Designing a minibinder against cyclic pyranopterin monophosphate synthase

Our target, from Clostridium perfringens, has this sequence: MDNKLTHFDNKGNAVMVDVSNKNETERIAIATGTVKASSETIELIKSDQIGKGDVLGVARVAGIMAMKNTSNLIPMCHPVMITGSSIDFEIDSEKNEIRITATSKVVHKTGVEMEALTGVSIAALTIYDMCKAVDKRMVIGDIHLVKKLGGKSGEFNF

Our starting binder, 66 residues long, has this one: SKNLTPEERPFQEMAEHAAKLFRGFGFTAQKVQEQLDDPNLTGSLTKREIKIARKIHEVIFAVENS

Predicted structure:
């Protein structure tokens, strides 16, 4: 009879795995991405003239909420209690792009890089969707992890 | 609605569009309300963005209970 139980000692006794020794640490992840658009679209976004609404405000709300709900979008992510979140936009009118930067902070046993990446991605999709009636050629791109602090892997810098 | 001024209608229409998008991302009225009750979220948003989120919540809630 094959027994598949994962926590038994050599004598078949149940052994409780003590996870209390794994320390929760502060973990920070920063991700970035871009939305490229026409110069006309960029100016409309800067002046809040897309659909008479605040495109970047809606995108920040969507992105931050998505960061805090990443486990509902990314099946292998466990829910984590994010203790700090931000999304910042930088409009570069010479490059005709909006750079999105998401920062996610937690005190936990696991990192939050997927939360930061999800925040960027959902913010970018929100900008796209709100502007697509006036710009059919927008490009979402350059989505990547910028920096990771904390955890057993140590610091990562792109 | 007949109760919206010409100035109020663009905000309502923006929120209705955004609510469809949020529902597409899987946000329920309950999830949005839980986030609005979280000081870490409200501390990350401007006063206008909180107003946007509350309006989006109203629209999602109304759709769920229609």
């Amino acid at each position: 009879m094959d027994n598949k139980l994962t926590h038994f000692d050599n004598k078949g006794n149940a052994v409780m795995v003590d996870v209390s020794n794994k320390n929760e640490t502060e973990r920070i992840a920063i991700a970035t991405g871009t939305v490229k658009a026409s110069s006309e679209t960029i100016e409309l976004i800067k002046s809040d003239q897309i659909g008479k609404g605040d495109v970047l405000g809606v995108a920040r709300v969507a992105g931050i909420m998505a960061m805090k709900n990443t486990s509902n979008l990314i099946p292998m992510c466990h829910p984590v209690m994010i203790t700090g979140s931000s999304i910042d936009f930088e409009i570069d009118s010479e490059k005709n792009e909006i750079r999105i930067t998401a920062t996610s902070k937690v005190v936990h046993k696991t990192g939050v890089e997927m939360e930061a990446l999800t925040g960027v991605s959902i913010a970018a999709l929100t900008i796209y969707d709100m502007c697509k009636a006036v710009d059919k050629r927008m490009v979402i791109g350059d989505i990547h992890l910028v920096k990771k602090l904390g955890g057993k892997s140590g610091e990562f810098n792109f | 609605s007949k109760n919206l001024t010409p100035e109020e209608r663009p905000f309502q229409e923006m929120a209705e569009h955004a609510a469809k998008l949020f529902r597409g991302f899987g946000f329920t009225a309950q999830k949005v309300q839980e986030q609005l009750d979280d000081p870490n979220l409200t501390g990350s948003l401007t006063k206008r963005e909180i107003k946007i989120a509350r309006k989006i919540h109203e629209v999602i809630f109304a759709v769920e209970n229609s």

The site centres on a helical stretch of the target, with charged D54 and R60 toward one end, nonpolar V58, V61, A62, I64, M65 and A66 along it, and K68 and N69 beyond. On one side lies a strand, T83 to S86, and on the other a helix bearing I122, T126, D129 and M130. All structures and binding outcomes here are computed predictions, not measurements. We compare each mutant with the parent sequence, meaning the best design so far.

We begin with the binder substitutions H17N, A18I, F22Y and N40S. In the parent, H17 hydrogen-bonds to target D129, A18 grazes V58, F22 rests on V61, A62 and M65, and N40 lies against T83. The mutant scores far below the parent, which we keep. I18 reaches target M130, and Y22 and S40 hydrogen-bond to T126 and K68, but N17 loses the D129 bond and binder L21 leaves T126 and D129. Added bulk may unseat the binder's first helix, though no single substitution can be blamed.

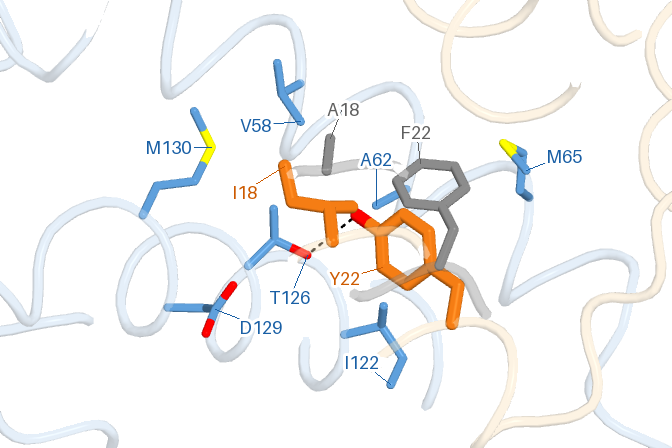
F22Y and A18I, with old side chains in gray and new in orange, near target V58, A62, T126 and M130 in blue. Here and below, any dashes link polar atoms that lie close in one sampled model; a bond that most other predictions lack is treated as absent in the text.

Next come R9Q, Q35L and K47P. Of these binder residues only Q35, in the second helix, has steady contacts, touching target M65 and K68 and hydrogen-bonding to the M65 backbone. The mutant is expected to be a stronger binder and becomes the parent sequence. L35 keeps only the packing against M65, which binder L36 now joins. Leucine plausibly suits that greasy methionine, although the other substitutions may contribute.

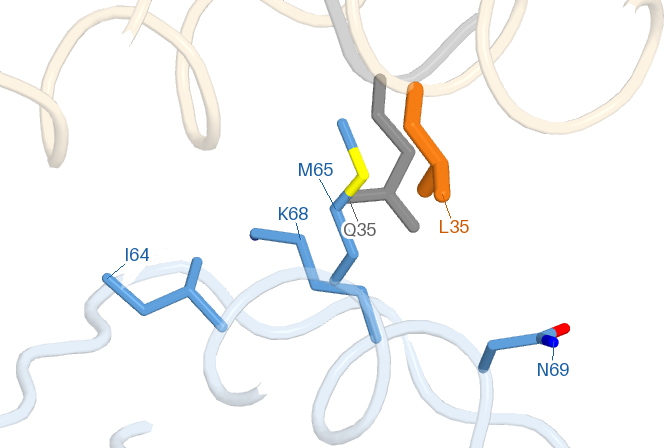
Q35L beside target I64, M65 and K68.

Now consider V32G, S44K and E49L. Binder V32 touches target M65, S44 hydrogen-bonds to S85 and R60, and E49 forms a salt bridge with R60. This mutant scores far below the parent and is dropped. It cannot be placed reliably on the target, so we can only infer why: glycine removes packing, leucine removes the salt bridge, and lysine brings positive charge near R60.

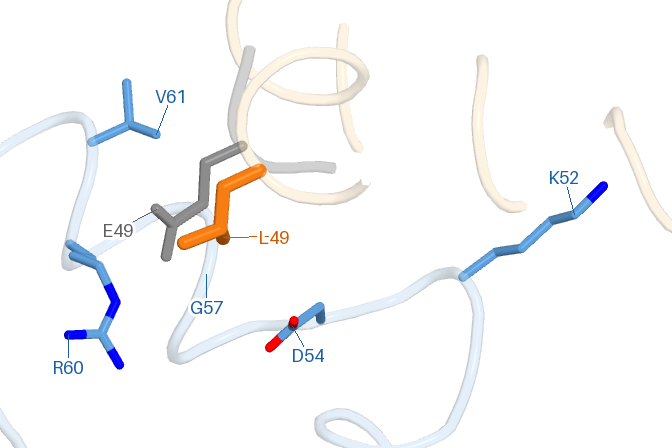
E49L with target G57, R60 and V61.

What about F22V with I52T? Binder F22 covers target V61 and A62, while I52, in the fourth helix, sits against G57. The prediction is that this is probably a weaker binder, so the parent stays. V22 meets M65 instead, and T52 only brushes V58. The smaller side chains may cover the target helix less well.

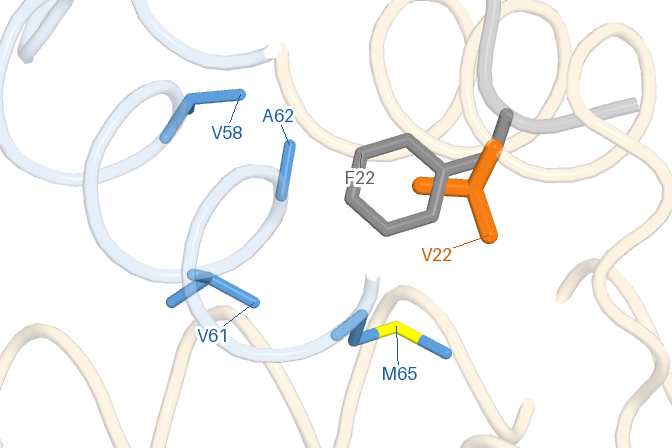
F22V facing target V61, A62 and M65.

We turn to F11K and F27W. Binder F11 has no lasting partner, and F27, in a loop, touches target M65 and N69. The mutant scores above the parent, and both substitutions carry forward. W27 keeps those contacts and adds A62 and A66, while K11 stays free. The broader ring likely fills the space over these small alanines, though it is not tested alone.

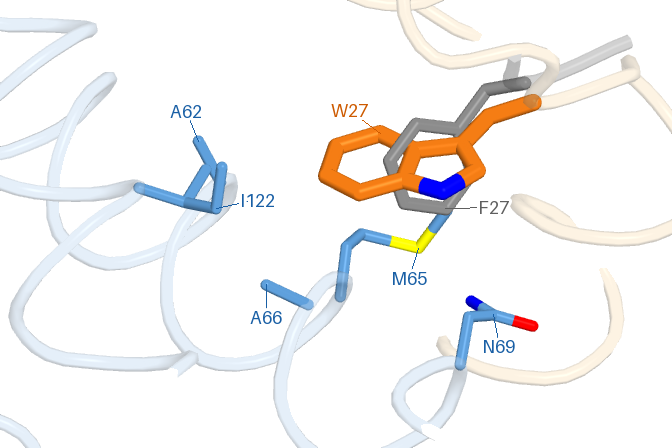
F27W among target A62, M65, A66 and N69.

Another mutant combines V32M, N40Q and S44Q. Binder V32 touches target M65, while N40 and S44 lie against T83 and S86 respectively, each hydrogen-bonding to S85. It scores level with the parent, which we retain. M32 still meets M65, but both glutamines merely skim the strand. Those hydrogen bonds may be dispensable, or offset by binder H17 gaining contact with target M130.

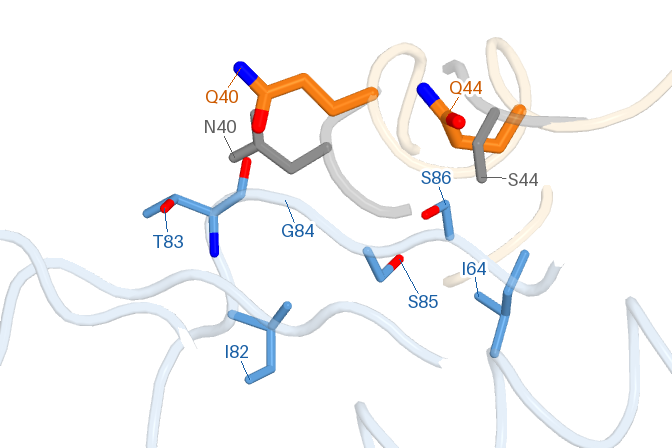
S44Q and N40Q along target T83, S85 and S86.

Take L21Y, W27E and S44Y. Binder L21 rests on target T126 and D129, W27 covers the patch around A62 and M65, and S44 holds S85 and S86. This is expected to be a much weaker binder, and we discard it. No dependable arrangement of the complex emerges. A charge on the nonpolar patch is a likely cost, and the tyrosines may crowd their neighbours.

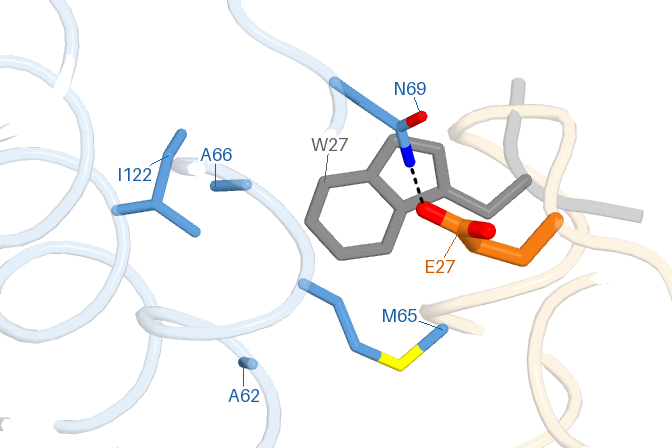
W27E with target A62, M65 and A66.

Then we have P10Y, N40P and L41I. Binder P10 touches target K52, N40 meets T83 and S85, and L41 nestles among I64, K68 and I82. The mutant scores below the parent and is set aside. Y10 gains contacts from target I50 to G53, but P40 hardly reaches T83, I41 loses I82, and binder S44 lets go of the strand. Proline, which lacks a backbone NH, and the differently branched isoleucine may together distort the binder's third helix.

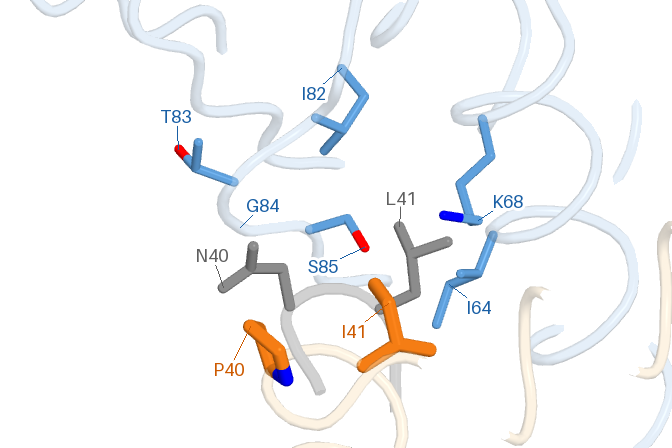
L41I and N40P near target I64, K68, I82 and T83.

Compare P10A, N40D and P47K. Again binder P10 touches target K52 and N40 meets T83 and S85, while P47 has no regular contact. Predicted binding is about unchanged, and the parent stands. A10 keeps K52, and D40 keeps T83 without the S85 bond, suggesting that these positions are fairly tolerant.

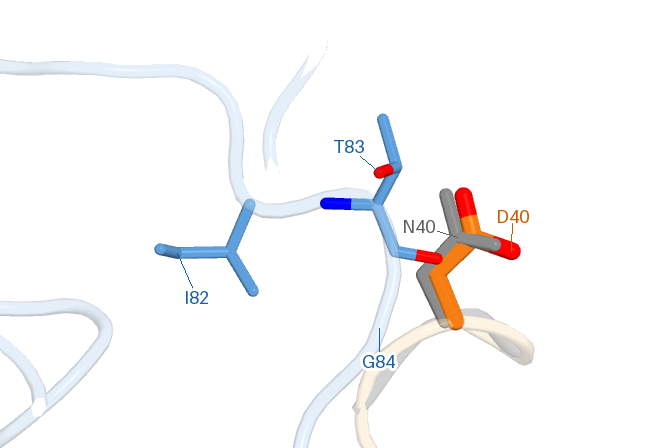
N40D beside target I82, T83 and G84.

Our next mutant carries K11F, A15M, K31M and N40Y. Binder K11 and A15 make no stable contact, K31 hydrogen-bonds to target N69, and N40 meets T83 and S85. It scores slightly above the parent and replaces it. The restored F11 grazes target D54, M15 grazes V58, M31 leans on N69, and Y40 keeps both strand contacts. A little more nonpolar coverage may explain the gain, but we cannot divide the credit.

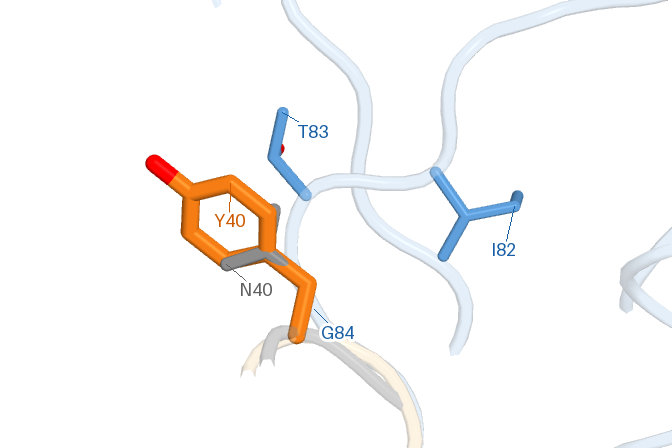
N40Y next to target I82, T83 and G84.

Now for L35F and R48H. Binder L35 lies on target I64 and M65, and R48 forms a salt bridge with D54. The result is roughly a tie, so neither is adopted. F35 adds V61, while H48 hydrogen-bonds to D54 and the K52 backbone. Position 35 seems to have room for a ring, and the new contacts may make up for the salt bridge.

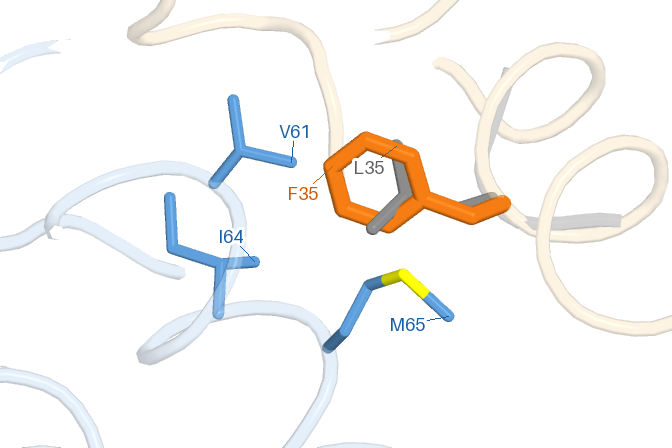
L35F against target V61, I64 and M65.

With Y40L and S44T we revisit the strand, where binder Y40 touches target T83, S44 touches S86, and both bond to S85. The mutant scores about the same, and we keep the parent. L40 retains T83 but not the bond, and T44 reproduces the serine's contacts, presumably because it also offers a small hydroxyl side chain.

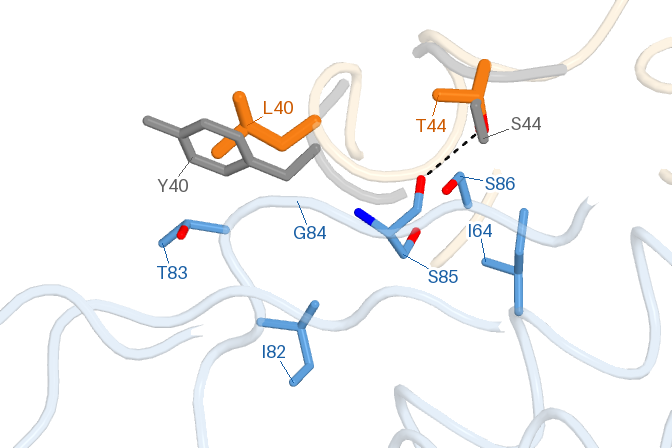
S44T and Y40L along target T83, S85 and S86.

Consider F22I and M31H, where binder F22 covers target V61 and A62, and M31 touches N69. Expected binding hardly moves, and the parent remains. I22 lies on A62 and M65, while H31 only brushes M65, N69 and N72. A sizeable nonpolar side chain apparently serves at 22 even without a ring.

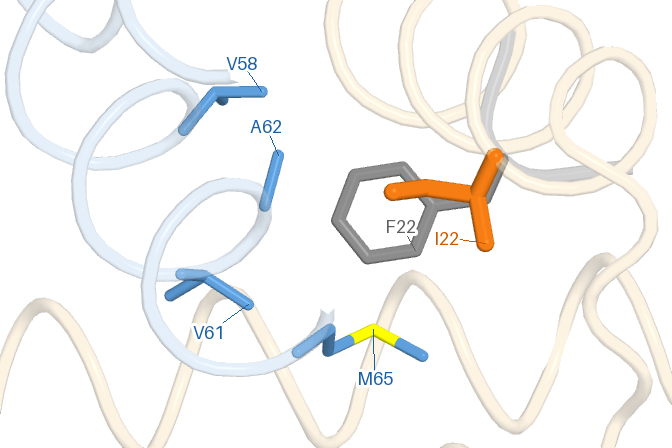
F22I facing target V61, A62 and M65.

Here are H17R, Y40L and I52W. Binder H17 bonds to target D129, Y40 meets T83 and S85, and I52 rests on D54, G57 and V58. This is expected to be a slightly weaker binder and is not kept. L40 still touches T83, and W52 has the isoleucine's partners. R17 forms a salt bridge with D129 but approaches target K132, so repulsion may cancel the benefit. The tryptophan's bulk could also matter.

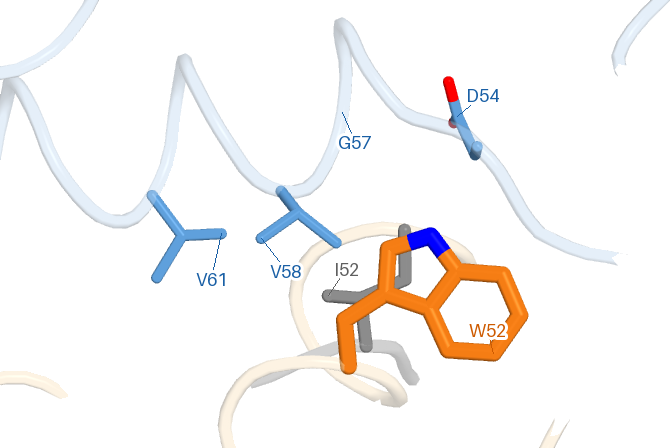
I52W over target D54, G57 and V58.

The best design overall therefore carries R9Q, A15M, F27W, K31M, Q35L, N40Y and K47P. Its interface is predicted with confidence, and it is expected to be a far stronger binder than the start. Its sequence is: SKNLTPEEQPFQEMMEHAAKLFRGFGWTAQMVQELLDDPYLTGSLTPREIKIARKIHEVIFAVENS

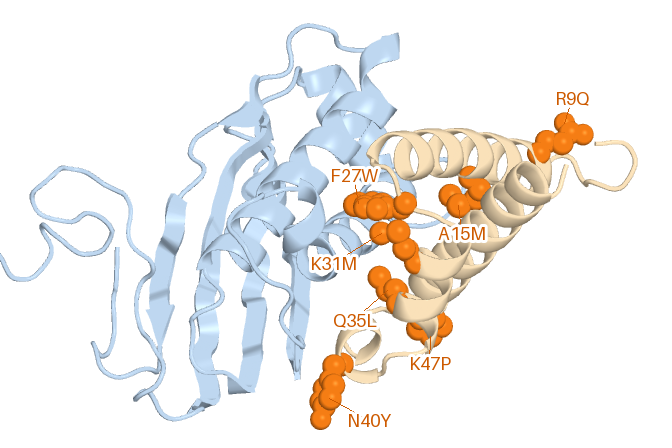
The whole final complex, with the target pale blue, the binder pale orange and side chains that differ from the start as orange spheres.

So what does this target want? The predictions favor nonpolar cover for its central helix: tryptophan at binder position 27 over A62, M65 and A66, leucine or phenylalanine at 35 on I64 and M65, phenylalanine or isoleucine at 22, and leucine at 41 reaching I82. At the edges they favor keeping binder H17 and L21 against target D129, E49 paired with R60, and a hydrogen-bond donor at 48 for D54. Beside the strand, serine or threonine at 44 preserves the bond to S85, and position 40 accepts varied side chains.

The warnings all come from combined substitutions, so they are tentative. The predictions disfavor designs with a charge at 27, glycine at 32, proline at 40, lysine or tyrosine at 44, loss of the acid at 49, or extra bulk at 18, 21 and 22.